Scientist: The target is a DUF4258 domain-containing protein from the Patescibacteria group.

Target sequence: MFRIPKNDAKYHWTNHVVRKMLFYGLSPDRVKRIIRSPKRVEKGIVPETIAVMQPAGTKQRPYEIWSMYSKRGQKKIIITAWRYPGISPIRDEIPIPADIISELKSEGILK

Starting minibinder: ETDFEKLQRKYGLSENQLIAAALRAFAERAESEFAKQYSVAIEFFAEKFRRGEPLPKGQLSAFASLVREFEKEFPDGVRAAQ

Predicted starting complex, target first:
């Protein structure tokens, strides 16, 4: 079941990620699963952040689900999440959408 | 029967009628703990409704969960907003 994310002692869902989760149809359990068992782990585009990915979809229509978070002690601050169509090349920088980059800049999270 | 369809049956409302009544009920409780916790989701759905955009199955599920959370704090709030 797709539920609205709720902040607790272990996870803080930023306003930005809630909008992206609703936009992309990403449940809190799906995002948590990507964070716990990522297929790919990269440095995030914001200092002290981690970007994680799991592949999704079918062989015919593959895609990736990404999230970016930071750690505060035992709490994870979930900053953003998105779907990437297809399979991103490993040697490229993380495939973060331009609109997310713009939104993070406007919110003062990214310079 | 989906969670959203259960709510439609409970209130005797069409899809758009239920979404409209719930959004009115949420707005009437703008200062509540519910509104503080879920303000981003409320605004997301209010914007889509204002634009006349349909909710895909996943978003209908998310909206139903939002209504269920509202009902925990305000069990009569949706009916009163009809």
């Amino acid at each position: 079941m797709f539920r609205i994310p709720k902040n607790d002692a272990k996870y803080h869902w930023t306003n930005h990620v809630v909008r992206k989760m609703l936009f992309y149809g990403l449940s809190p359990d799906r995002v948590k699963r990507i964070i716990r068992s990522p297929k790919r782990v990269e440095k995030g585009i914001v200092p002290e952040t981690i970007a994680v990915m799991q592949p999704a979809g079918t062989k015919q229509r593959p895609y990736e689900i990404w999230s970016m978070y930071s750690k505060r002690g035992q709490k994870k601050i979930i900053i953003t999440a998105w779907r990437y169509p297809g399979i991103s090349p490993i040697r490229d920088e993380i495939p973060i959408p331009a609109d997310i980059i713009s939104e993070l800049k406007s919110e003062g999270i990214l310079k | 029967e989906t969670d959203f369809e259960k709510l439609q049956r409970k209130y005797g409302l069409s899809e758009n009628q239920l979404i409209a009544a719930a959004l009115r009920a949420f707005a009437e409780r703008a200062e509540s703990e519910f509104a503080k916790q879920y303000s981003v989701a409320i605004e997301f759905f209010a914007e889509k409704f204002r634009r006349g955009e349909p909710l895909p199955k996943g978003q209908l599920s998310a909206f139903a969960s939002l209504v269920r959370e509202f009902e925990k704090e305000f069990p009569d709030g949706v009916r009163a907003a009809q």

All structures and binding outcomes here are computed predictions, with no measurements behind them.

In the first trial, is the binder replacement F44Y predicted to harm or help the complex?

Colleague: Neither; it is roughly neutral. F44, in binder helix 4, rests against target L22 and F23. Tyrosine keeps the L22 contact and loses F23, at no evident cost. The starting sequence remains the working design.

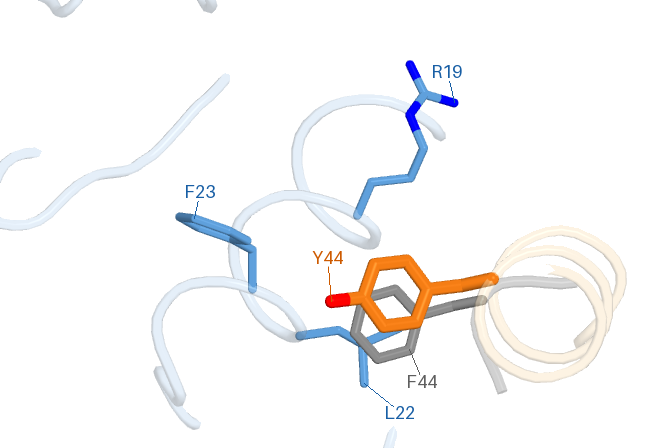
F44Y beside target R19, L22 and F23, with the old side chain gray, the new one orange and target residues blue. In every panel, a dashed line is a polar contact in that particular model; a bond that most other predictions lack is treated as absent in the text.

Scientist: What does K48Q do to predicted affinity?

Colleague: It raises it, so Q48 joins the working design. Neither residue at this helix 4 position holds a steady contact with the target, and binder Q59 even loses its hydrogen bond to the backbone of target L22. The contacts don't explain the gain.

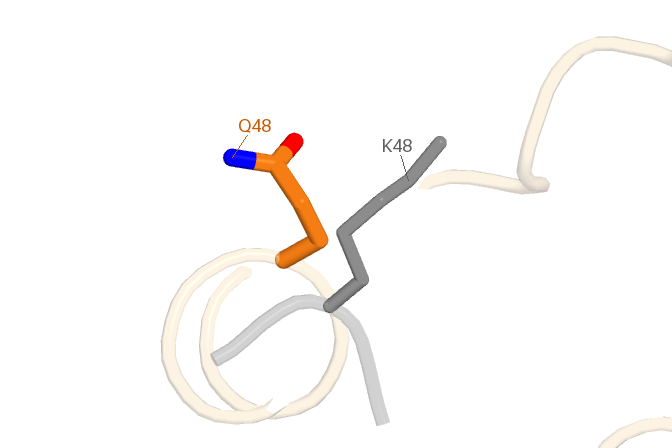
K48Q, with no target residue close enough to draw.

Scientist: Is E69Q worth pursuing?

Colleague: No, it is predicted to bind worse. E69, in helix 5, only brushes target K6, and glutamine makes no lasting contact. The negative charge may offer a useful attraction to that lysine, so E69 stays.

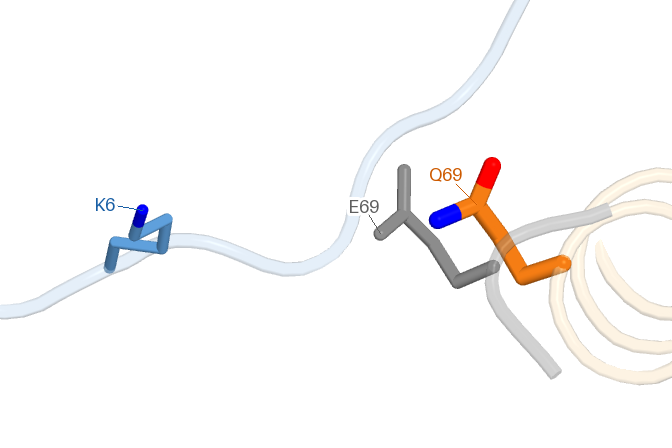
E69Q near target K6.

Scientist: What is the expected affinity change for Q37Y/Y38E?

Colleague: A large decrease. Q37, in helix 3, lies against target K6, and Y38, in the following loop, against target I4. The variant has no reliable docked position. Swapping a ring for a charge beside isoleucine could be costly, but the two effects can't be separated.

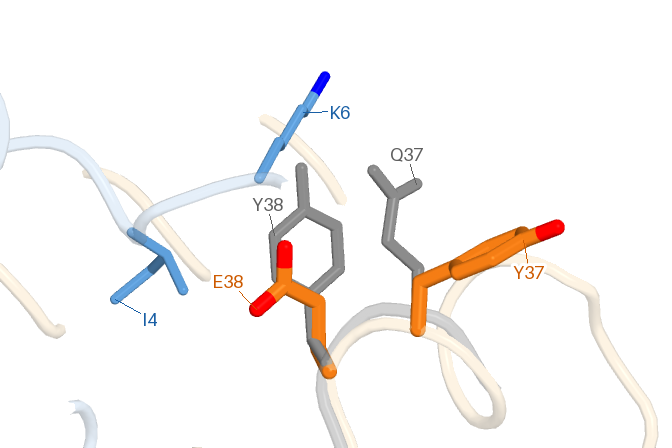
Q37Y/Y38E laid onto the earlier design's pose, with target I4 and K6.

Scientist: What does A41N do to the modelled strength of the complex?

Colleague: It weakens it greatly. The methyl group of A41, in helix 4, sits against target I4. With asparagine, the binder can't be placed with confidence. I infer that this hydrophobic spot has little room for a larger, polar side chain.

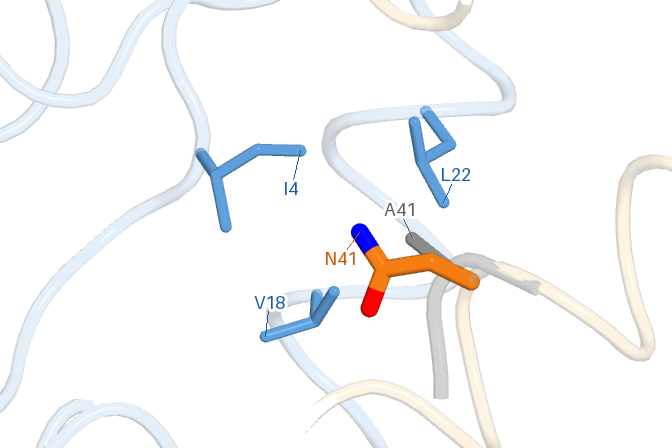
A41N among target I4, V18 and L22.

Scientist: What happens to predicted binding with A41E/A62V?

Colleague: It likely falls a long way. A41 meets target I4, and A62, in helix 5, meets target F2; with both replaced, no convincing complex emerges. A charged residue at 41 could repeat asparagine's problem, though valine may contribute too.

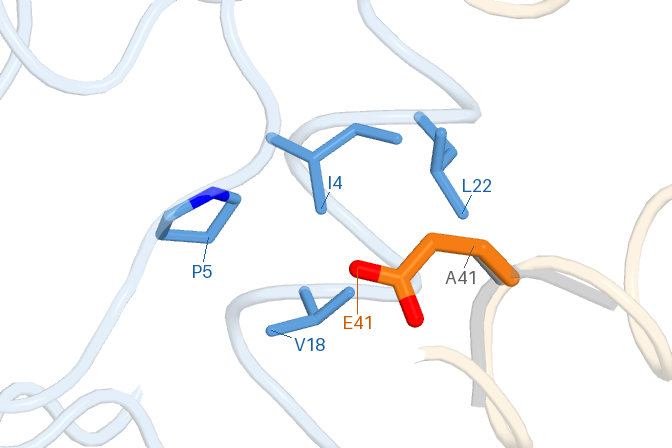
A41E, one of the two replacements, with target I4, P5, V18 and L22.

Scientist: Is Q59Y harmful or helpful?

Colleague: Harmful, by the prediction. Q59, in helix 5, only grazes target L22 and F23 in the working design. Tyrosine reaches target F2 and L22 and hydrogen-bonds to the L22 backbone. However, binder F44 loses target F23, and binder F45 loses target L22. The ring seems to make its contacts at their expense.

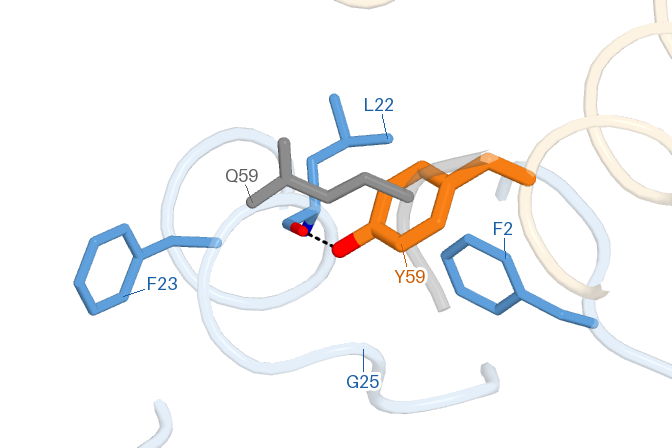
Q59Y with target F2, L22, F23 and G25.

Scientist: What does L66A/E69T do to computed affinity?

Colleague: It reduces it sharply, leaving the binder's placement uncertain. In helix 5, L66 lightly touches target I4, and E69 is at the edge of target K6. Losing the charge fits the E69Q result, but trimming the leucine could also remove support within the binder. Neither can be singled out.

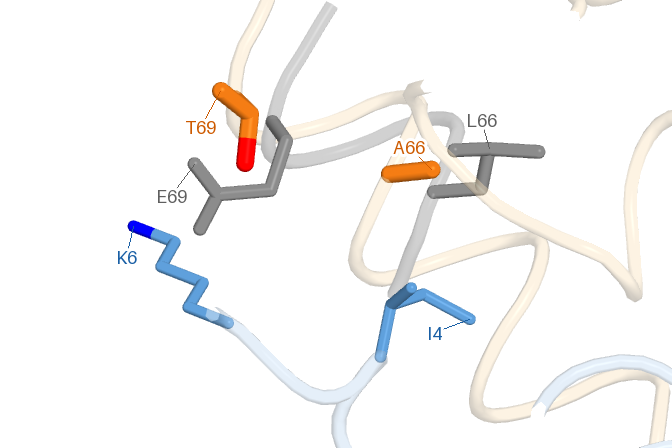
L66A/E69T laid onto the earlier design's pose, with target I4 and K6.

Scientist: Is A62V worth pursuing on its own?

Colleague: No, its predicted binding is worse. Valine keeps alanine's contact with target F2 and adds target L22, but its branched side chain may crowd the site, and it suits a helix less well. The drop is smaller than with A41E/A62V, which suggests that glutamate added to that loss.

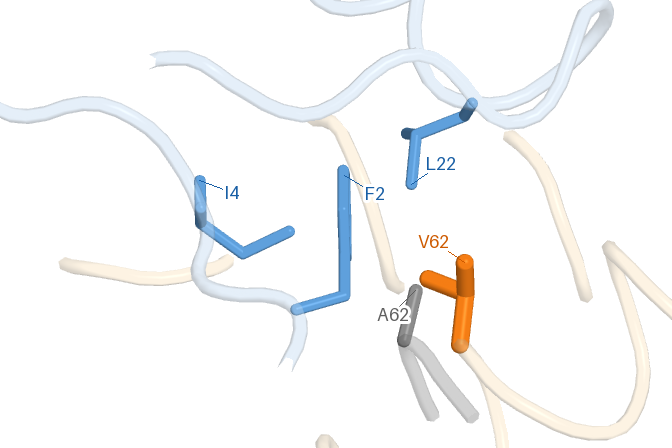
A62V with target F2, I4 and L22.

Scientist: What affinity change is expected for Q37E?

Colleague: None to speak of. Glutamine lies against target K6, whereas glutamate scarcely reaches it. An opposite charge nearby doesn't guarantee a salt bridge, and the working design keeps Q37.

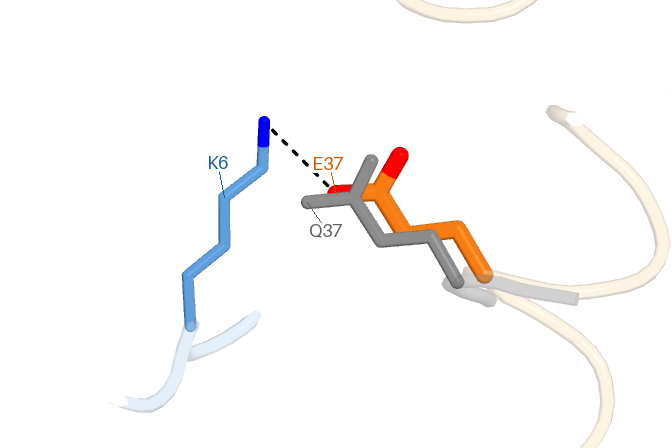
Q37E near target K6.

Scientist: What does D3E/A41Q do to the strength of the modelled complex?

Colleague: It weakens it severely, and no dependable binding position is found. D3, in helix 1, has only a marginal contact with target M1, while A41 sits against target I4. D3E isn't isolated, but every larger polar residue tried at 41 has accompanied a collapse, so I suspect the glutamine.

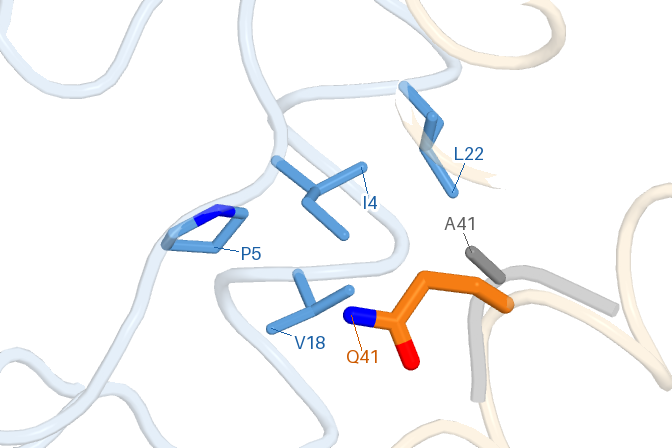
A41Q, from D3E/A41Q, with target I4, P5, V18 and L22.

Scientist: What happens to predicted binding with Q59K?

Colleague: It likely goes far down. Glutamine skims target L22 and F23, while lysine settles against F23 alone. A positive charge may be unwelcome beside these hydrophobic residues on a target rich in lysine and arginine, though the contacts don't account for so large a loss.

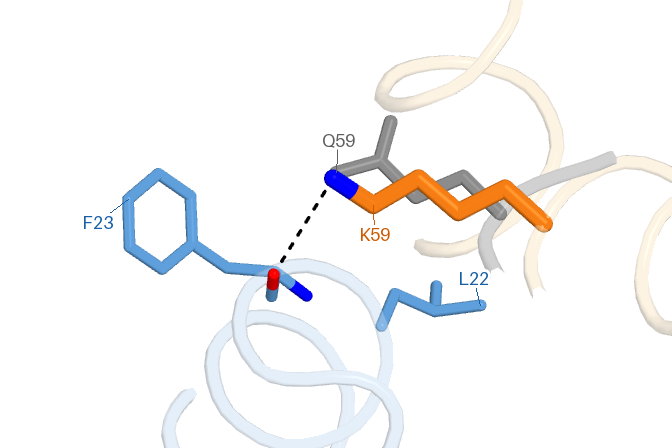
Q59K beside target L22 and F23.

Scientist: Is V40G predicted to be harmful or helpful?

Colleague: Helpful, and it enters the working design. V40, in helix 4, leans on target N15 and V18. Glycine gives up that side chain and makes a backbone hydrogen bond to N15. Binder S39 now also hydrogen-bonds to N15, binder E43 forms a salt bridge with target R19, and binder F44 gains contact with R19. Removing bulk probably lets the two helices settle closer.

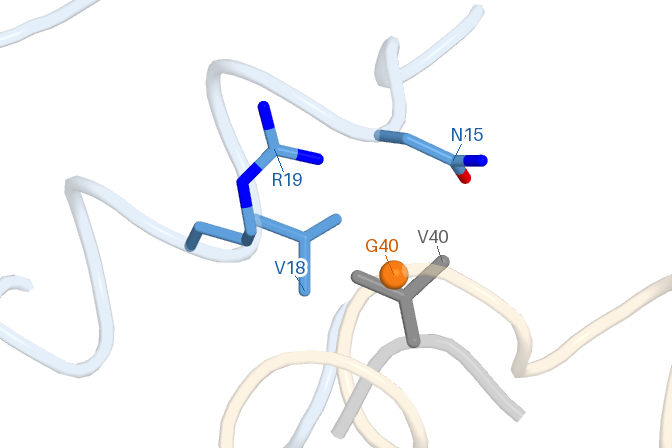
V40G with target N15, V18 and R19.

Scientist: What does S39P/S65Q do to predicted affinity?

Colleague: It raises it, and both are carried forward. At the start of helix 4, where proline is usually well tolerated, P39 trades serine's hydrogen bond to target N15 for a packing contact. In helix 5, S65 had no steady partner, but the longer Q65 lies along target R3 and hydrogen-bonds to the backbone of target F2. Binder E43 also fits more snugly against target R19. The credit can't be divided between the replacements.

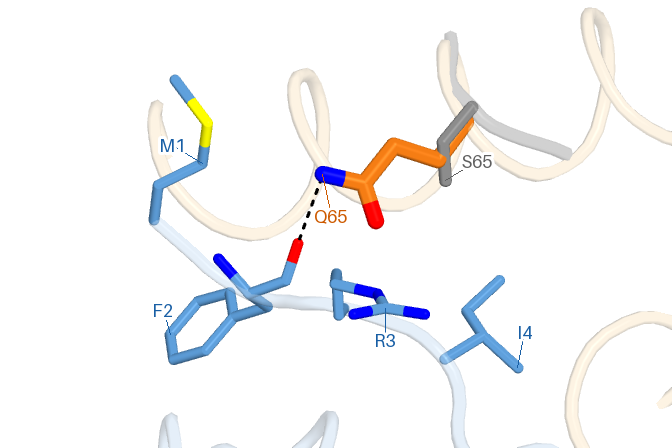
S65Q, from S39P/S65Q, with target M1, F2, R3 and I4.

Scientist: Is P56T worth pursuing?

Colleague: Yes, it is predicted to bind better, and the working design takes it. Neither proline nor threonine in this binder loop contacts the target consistently. A more flexible loop might help helix 5 settle, but the contacts offer no explanation.

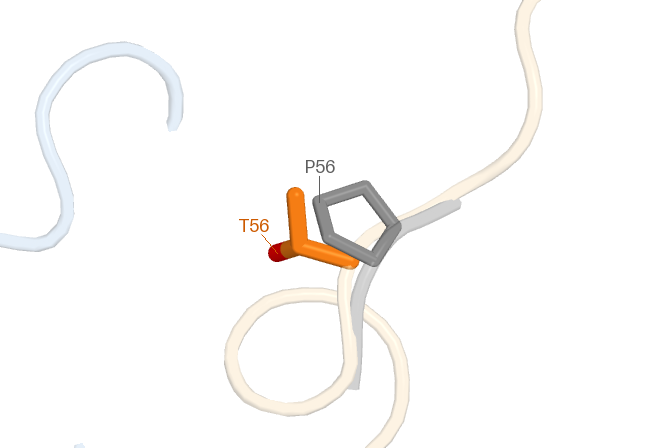
P56T, with no target residue within drawing range.

Scientist: What is the expected affinity change for A62I?

Colleague: A large decrease. Alanine touches only target F2, while isoleucine touches F2, I4 and L22. Meanwhile, the salt bridge that binder E69 now makes with target K6 disappears. As with valine, I infer crowding: the extra bulk may wedge helix 5 out of position.

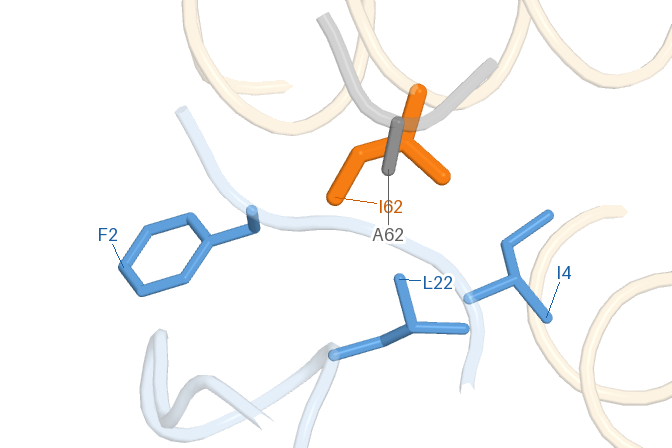
A62I with target F2, I4 and L22.

Scientist: What does F45Y do to the computed strength of the complex?

Colleague: It weakens it. Both rings at this helix 4 position rest on target L22, so the contacts don't distinguish them. The added hydroxyl may be poorly accommodated in hydrophobic surroundings, and F45 stays.

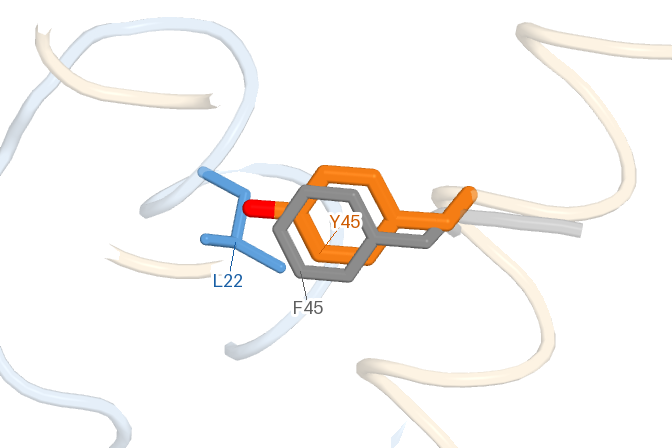
F45Y beside target L22.

Scientist: What happens to predicted binding with F44V/Q59W?

Colleague: It likely drops steeply. F44 spans target R19, L22 and F23, whereas valine meets N15, V18 and R19. Q59 has by now regained its hydrogen bond to the target L22 backbone, but tryptophan hardly reaches that residue.

The binder seems to shift. Its P39 leaves target N15, and its E43 gives up both packing and the salt bridge with target R19 for a hydrogen bond to N15. Binder F45 gains target I4, and binder Q37 makes a backbone-to-backbone hydrogen bond with target N7. These evidently don't compensate, and either replacement could be responsible.

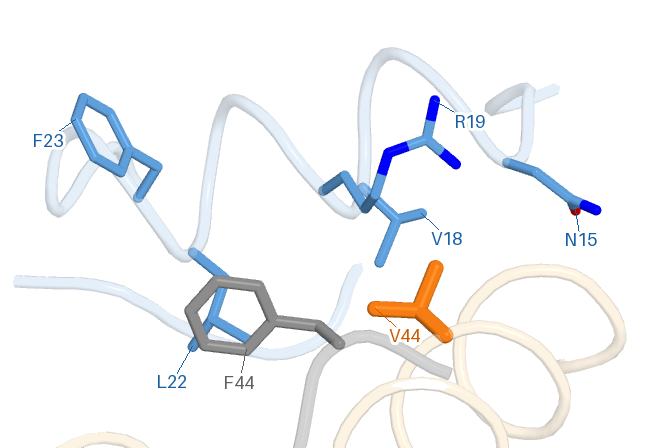
F44V, from F44V/Q59W, with target N15, V18, R19, L22 and F23.

Scientist: Which design comes out best overall?

Colleague: The one carrying S39P/V40G/K48Q/P56T/S65Q. It is predicted to bind far better than the start, with a confidently modelled interface.

Final sequence: ETDFEKLQRKYGLSENQLIAAALRAFAERAESEFAKQYPGAIEFFAEQFRRGEPLTKGQLSAFAQLVREFEKEFPDGVRAAQ

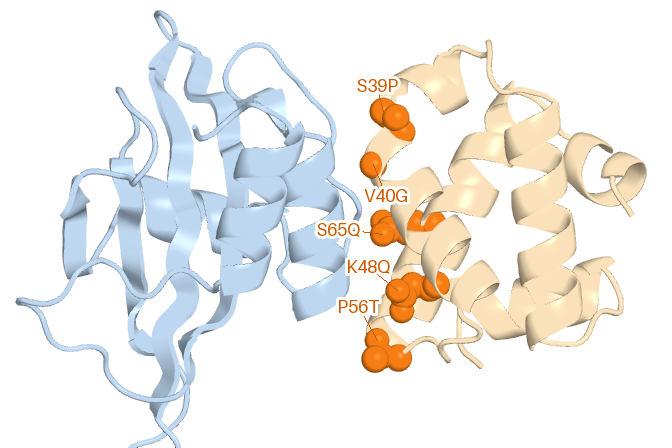
The final complex, with the target pale blue, the binder pale orange and the side chains that differ from the start as orange spheres.

Scientist: So what does this target want from a binder?

Colleague: The predictions favor a close hydrophobic fit against the target's N-terminal loop and nearby helix. Binder F44 covers target R19, L22 and F23, and binder F45 covers L22. Tyrosine is tolerated at 44, but phenylalanine is preferred at 45. Binder Y38, A41 and L66 gather around target I4, and binder A62 meets target F2. Small side chains are favored at the tight spots: glycine at 40 and alanine at 41 and 62.

Around that core, they favor binder glutamates at 43 and 69, pairing with target R19 and K6, and glutamine at 59 for the target L22 backbone. Binder P39 and Q65, against target N15 and R3, are favored as a pair. Binder Q48 and T56 help without steady target contacts.

The things to avoid are larger polar residues at 41, branched bulk at 62, tyrosine or lysine at 59, and losing the charge at 69. In these predictions, touching more of the target is no benefit when it disturbs the neighboring contacts.